# Designing a nanobody against a DUF1905 domain-containing protein

How can a binder grip a surface that mixes exposed backbone, nonpolar side chains and charges of both signs? This site on a DUF1905 domain-containing protein sets a strand bearing lysine and arginine beside a tryptophan and an acidic stretch of loop and helix. Any polar group that a binder buries here gives up water and needs a new partner.

Target sequence: MAQKIIAKIRTKLQIGTGKGAWTYIVWDGVADAFGTRQPVKVRGKIDGQLFENSFLPVKDGTHLLGVNAKTRKAIKKEAGDEVSVEIYERI

Starting nanobody (VHH): QLQLVESGGGLVQAGGSLRLSCTASGFLKVAGWFRQGPGKEREFVASITVRSGTTYYADSVKGRFTISRDNAKNTLYLQMNSLKSEDTAVYYCATTNLYISYPIEAEDVDYWGKGTRVTVSS

Residues are numbered sequentially along each chain, not by an antibody scheme. All structures and binding changes come from a model's prediction of each variant's interface, not from measurement. Each step makes one swap in the template, the best binder so far.

## Step 1: aspartate in place of Tyr102

Problem: Binder Tyr102 rests against target Lys8, Ile9 and Arg10. Does aspartate here reduce affinity?

Solution: Yes, predicted affinity decreases, and the template stays. The variant cannot be placed reliably on the target, so its contacts offer no explanation.

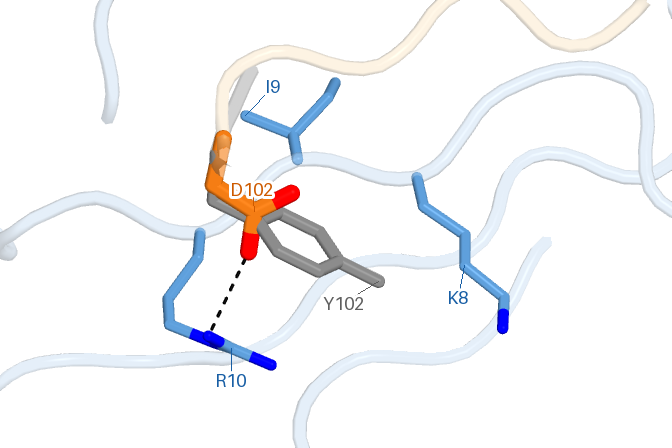
Aspartate (orange) in place of Tyr102 (gray), with target Lys8, Ile9 and Arg10 (blue). In every panel, a dashed line is a polar contact in that particular model; the discussion ignores those that don't recur across predictions.

## Step 2: glutamate in place of Tyr99

Problem: Binder Tyr99 pairs backbones with target Ile6 and Lys8 and touches Ala7, Trp27, Asp32 and Ala33. How does glutamate affect the thermodynamic favourability of binding?

Solution: It goes down in the model, and the swap is dropped. No dependable binding arrangement emerges, though a charge may be costly in this partly nonpolar patch.

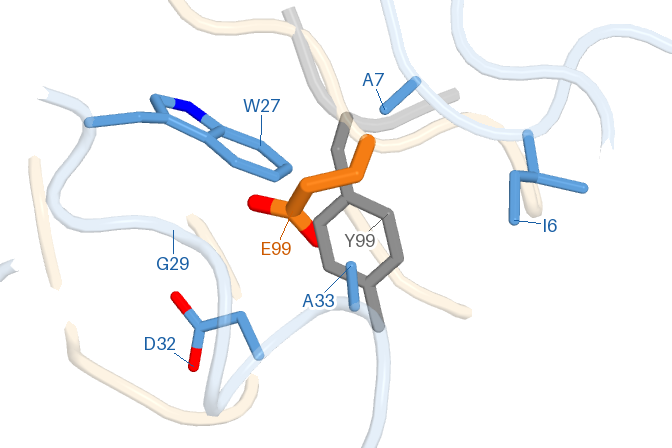
Glutamate in place of Tyr99, with target Ala7, Trp27, Asp32 and Ala33.

## Step 3: tyrosine in place of Arg51

Problem: Binder Arg51 lies against target Asp32 and forms a salt bridge with it. What happens to binding if we go with tyrosine?

Solution: Predicted binding improves greatly, making this the template. Tyr51 covers target Asp28, Gly29 and Asp32, while binder Ser52 and Tyr99 gain hydrogen bonds to target Asp28 and Asp32, respectively. Glycine leaves room for a flat ring, and the broader fit probably outweighs the lost salt bridge.

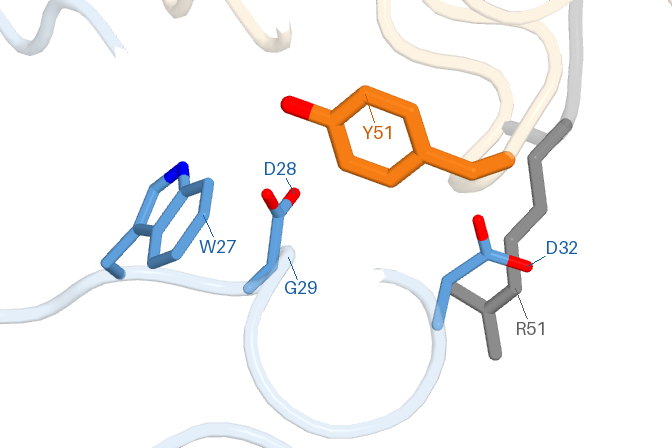
Tyrosine in place of Arg51, with target Asp28, Gly29 and Asp32.

## Step 4: histidine in place of Tyr102

Problem: Binder Tyr102 now leans on target Lys8 and Arg10. Does histidine lower affinity?

Solution: Yes, modelled affinity falls, so tyrosine stays. His102 touches only target Arg10, although binder Asp108 now presses against target Lys8. The smaller ring likely covers these long side chains less well.

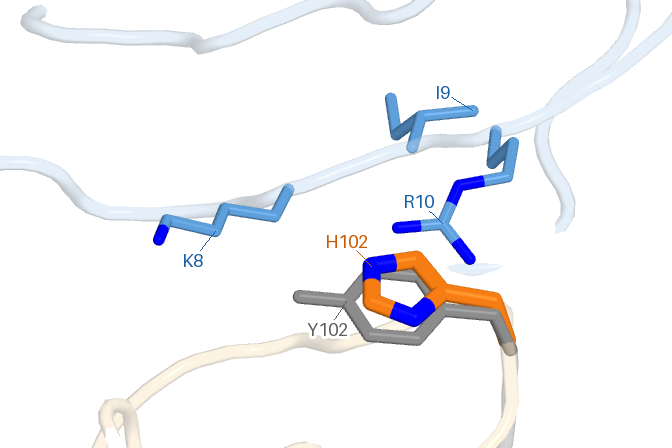
Histidine in place of Tyr102, with target Lys8, Ile9 and Arg10.

## Step 5: serine in place of Tyr51

Problem: Binder Tyr51 spans target Asp28, Gly29 and Asp32. How does serine affect the favourability of binding?

Solution: It is predicted to go down, and Tyr51 remains. Ser51 hydrogen-bonds to target Asp32, but the ring's packing and both hydrogen bonds gained in step 3 disappear. Coverage seems to matter more here than a polar link to Asp32.

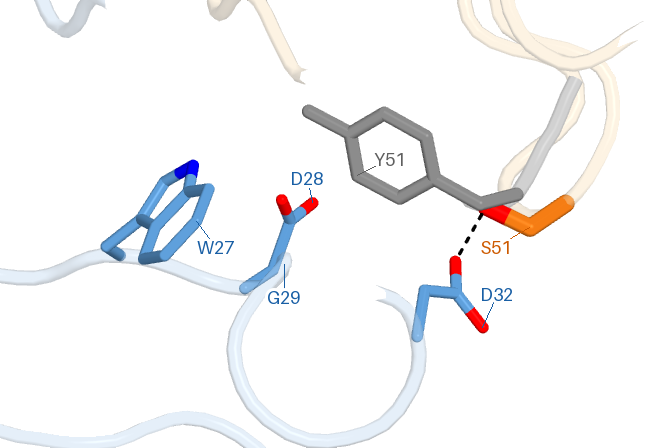
Serine in place of Tyr51, with target Asp28, Gly29 and Asp32.

## Step 6: valine in place of Leu98

Problem: Binder Leu98 contacts target Ile5 and Lys8. What happens to binding with valine?

Solution: It improves in the model, and valine joins the template. Val98 sits against target Ala7 instead, and binder Tyr99 gains packing against target Ile6. Valine branches at its beta carbon, which favours an extended backbone and may help this segment pair with the target strand.

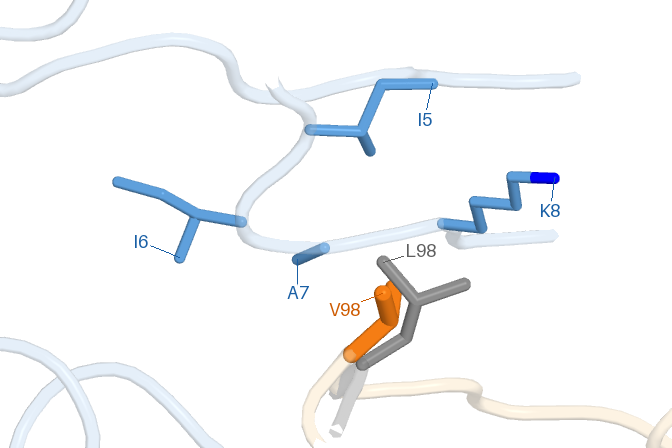
Valine in place of Leu98, with target Ile5, Ile6, Ala7 and Lys8.

## Step 7: tyrosine in place of Lys29

Problem: Binder Lys29 has no lasting contact with the target. Does tyrosine reduce affinity?

Solution: Yes, predicted affinity drops sharply, so lysine stays. Tyr29 finds no steady partner either. Binder Tyr51 leaves target Asp28 and Gly29, and binder Ser52 loses its hydrogen bond. The effect appears indirect, and its cause is unclear.

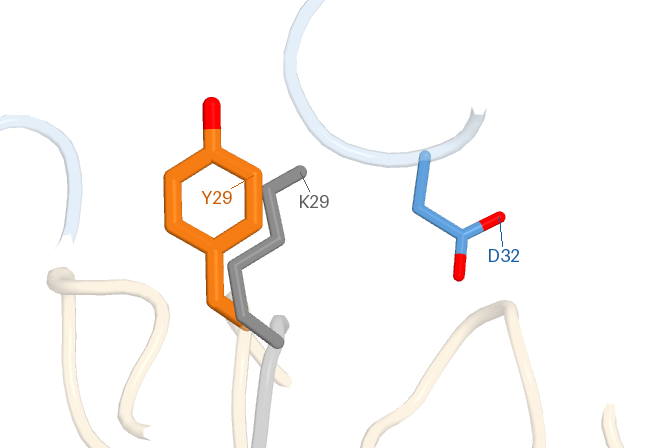
Tyrosine in place of binder Lys29, with target Asp32.

## Step 8: alanine in place of Ile100

Problem: Binder Ile100 only grazes target Lys8. How is the favourability of binding affected by alanine?

Solution: It goes far down in the prediction, and the template stands. Ala100 also just brushes Lys8, but binder Ser52 loses its bond to target Asp28, and binder Tyr99 its packing against target Ile6. Isoleucine may support the binding loop's shape.

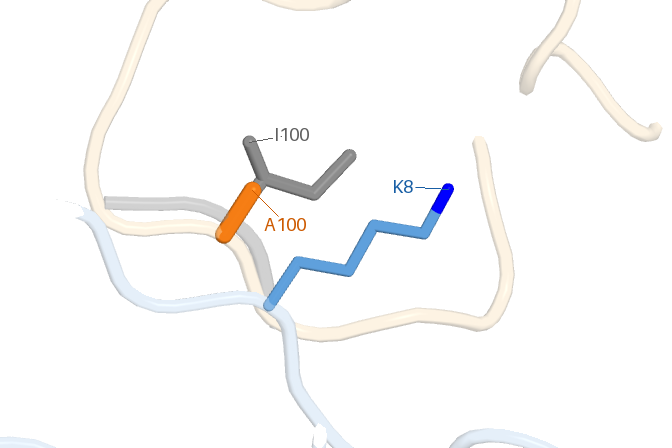
Alanine in place of Ile100, with target Lys8.

## Step 9: isoleucine in place of Val98

Problem: Binder Val98 touches target Ala7. What happens if we go with isoleucine?

Solution: Nothing really; predicted binding is roughly unchanged, and valine stays. Ile98 keeps the Ala7 contact. Both residues are beta-branched, unlike leucine, which suggests that shape matters more than size here.

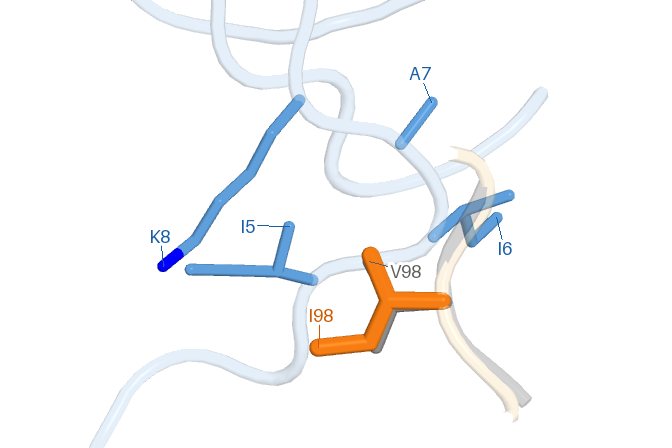
Isoleucine in place of Val98, with target Ile5, Ile6, Ala7 and Lys8.

## Step 10: alanine in place of Glu105

Problem: Binder Glu105 forms a salt bridge with target Arg10. Does alanine reduce affinity?

Solution: No, computed affinity seems steady, and the template keeps glutamate. Ala105 makes no regular contact with the target. The bridge may do little more than repay the cost of drawing its charges away from water.

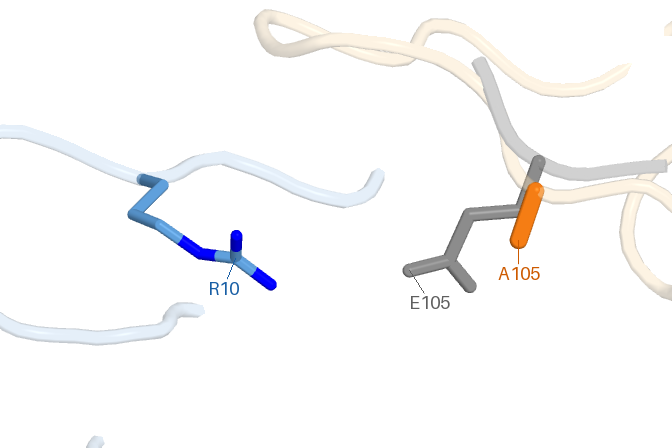
Alanine in place of Glu105, with target Arg10.

## Step 11: leucine in place of Asn97

Problem: Binder Asn97 has no consistent target partner. How does leucine affect the thermodynamic favourability of binding?

Solution: It falls steeply in the model, so asparagine remains. Leu97 also lacks a partner, yet binder Tyr51 shifts from target Asp28 and Gly29 toward Ala31. Asparagine may organise the loop internally, though these contacts cannot establish that.

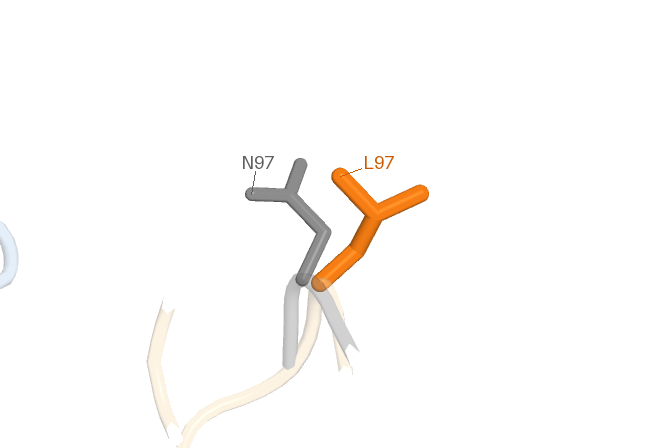
Leucine in place of Asn97, with no target residue near enough to draw.

## Step 12: alanine in place of Tyr99

Problem: Besides its backbone pairing, binder Tyr99 now contacts target Ile6, Ala7, Trp27, Asp32 and Ala33, hydrogen-bonding to the last two. What happens to binding with alanine?

Solution: Predicted binding gets much weaker, and tyrosine stays. Ala99 keeps the pairing and most neighbours but loses the Ile6 packing and the bonds to Asp32 and Ala33. A methyl group presumably fills the ring's space poorly.

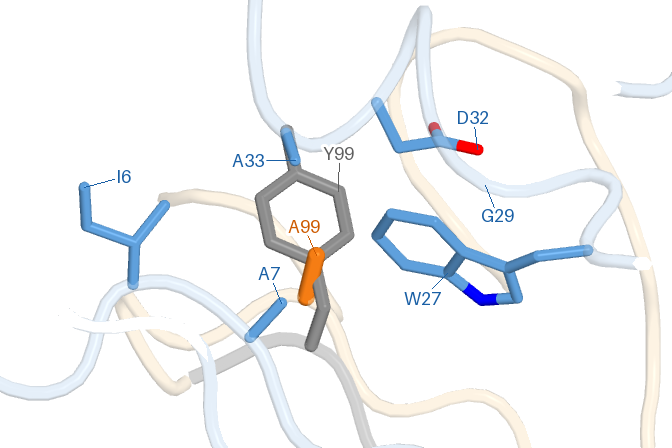
Alanine in place of Tyr99, with target Ile6, Trp27, Asp32 and Ala33.

## Step 13: leucine in place of Asp108

Problem: Binder Asp108 makes a salt bridge with target Lys8. Does leucine lower affinity?

Solution: Yes, modelled affinity decreases greatly, and the swap is dropped. Leu108 hardly reaches Lys8, and binder Tyr51 and Ser52 lose their hold on target Asp28. The charge pair may help orient the whole binder.

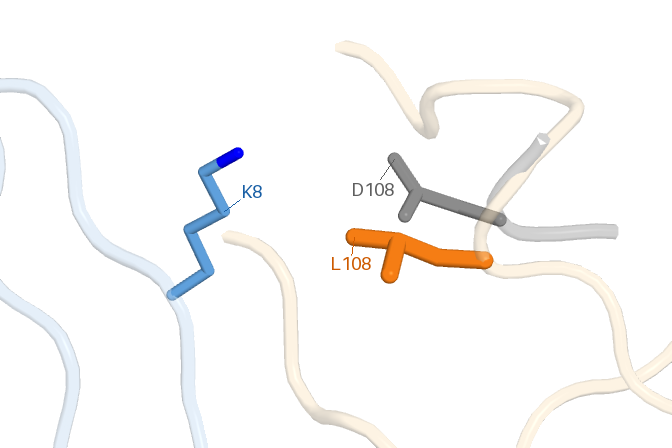
Leucine in place of Asp108, with target Lys8.

## Step 14: alanine in place of Asp108

Problem: Binder Asp108 still pairs with target Lys8. How is the favourability of binding affected by the smaller alanine?

Solution: It is predicted to go far down, so aspartate stays. Ala108 has no stable contact, and a new bridge from binder Glu105 to target Lys8 does not compensate. Large and small replacements both suffer, which points to the missing carboxylate.

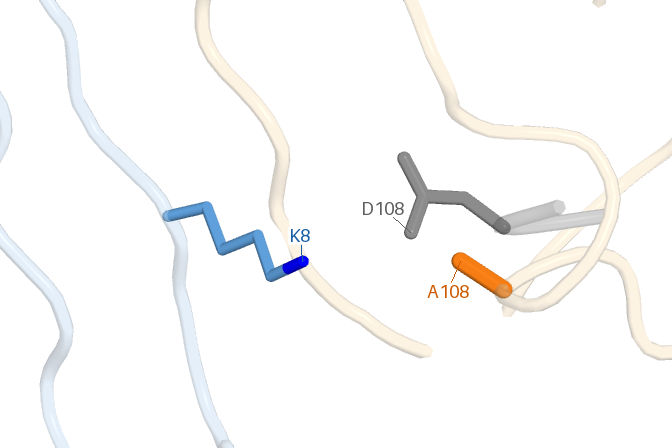
Alanine in place of Asp108, with target Lys8.

## Step 15: asparagine in place of Tyr99

Problem: Binder Tyr99 reaches from target Ile6 and Ala7 across Trp27 to Asp32 and Ala33. What happens if we go with asparagine?

Solution: Binding gets far weaker in the model, and the template stands. Asn99 keeps the backbone pairing but packs only against target Ala7 and Trp27. Polarity apparently cannot replace the ring's bulk and reach.

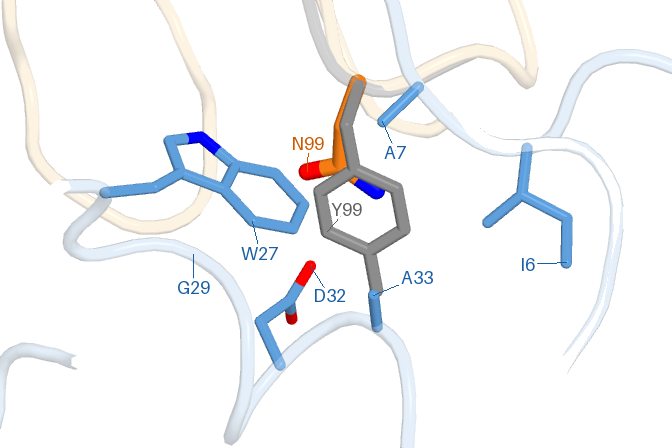
Asparagine in place of Tyr99, with target Ala7, Trp27, Asp32 and Ala33.

## Step 16: tyrosine in place of Ser101

Problem: Binder Ser101 pairs backbones with target Lys8, touches Ile9 and hydrogen-bonds to the Arg10 backbone. Does tyrosine reduce affinity?

Solution: Yes, predicted affinity falls heavily, so serine remains. Tyr101 reaches target Trp27, Gly29 and Asp32 but loses the Arg10 bond, while binder Tyr51 leaves target Asp28 and Gly29. The two rings may compete for one surface.

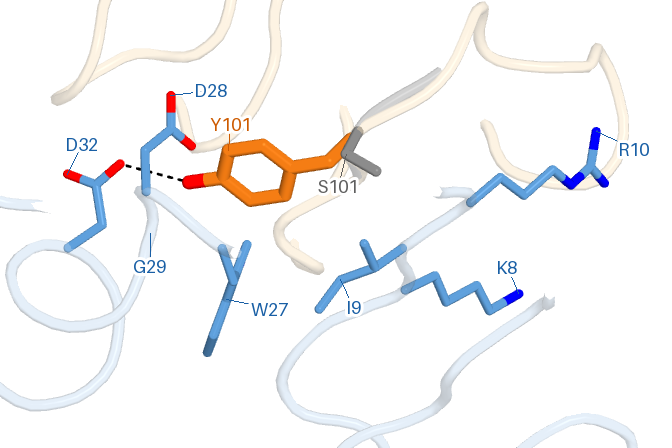
Tyrosine in place of Ser101, with target Ile9, Arg10, Trp27, Gly29 and Asp32.

## Step 17: asparagine in place of Ser52

Problem: Binder Ser52 hydrogen-bonds to target Asp28. How does asparagine affect the favourability of binding?

Solution: It goes up in the prediction, and asparagine joins the template. Asn52 keeps the bond, and binder Tyr51 adds its own to target Asp28. The longer amide side chain may let both residues engage this aspartate.

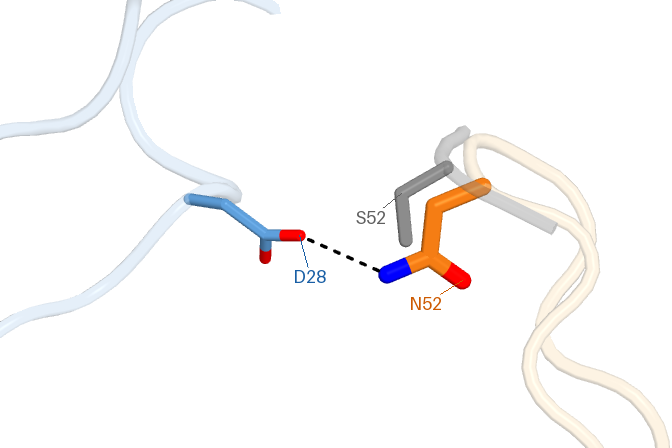
Asparagine in place of Ser52, with target Asp28.

## What this target wants from a binder

The best design carries tyrosine in place of Arg51, asparagine in place of Ser52 and valine in place of Leu98. It is predicted to bind far better than the start, with a confidently modelled interface.

Final sequence: QLQLVESGGGLVQAGGSLRLSCTASGFLKVAGWFRQGPGKEREFVASITVYNGTTYYADSVKGRFTISRDNAKNTLYLQMNSLKSEDTAVYYCATTNVYISYPIEAEDVDYWGKGTRVTVSS

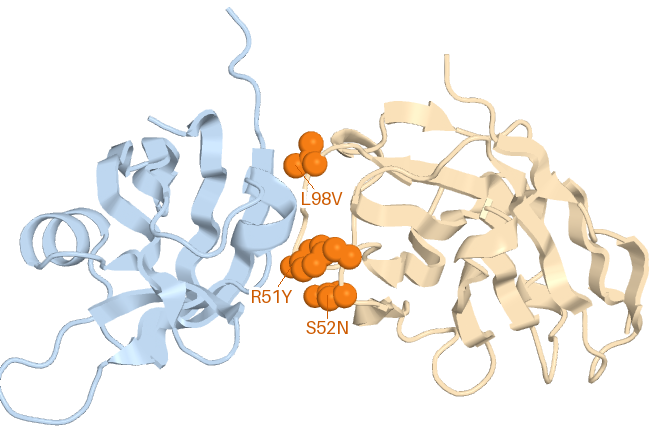
The final complex, with the target pale blue, the binder pale orange and the changed side chains as orange spheres.

The predictions favour a binder loop that pairs with the backbone of target Ile6 and Lys8. That loop does best with a beta-branched residue at 98, tyrosine at 99 reaching target Trp27 and the helix, a small serine at 101, and tyrosine at 102 over target Lys8 and Arg10. Binder positions 51 and 52 favour a tyrosine ring across target Asp28, Gly29 and Asp32, with an amide beside it. The carboxylate at binder 108, facing target Lys8, appears important, whereas the one at 105 seems dispensable.

The predictions argue against shrinking the binder's tyrosines at 51, 99 and 102, putting a bulky ring at 101 or making 108 nonpolar. They also favour keeping binder Lys29, Asn97 and Ile100, where the swaps tried are costly despite little direct contact with the target.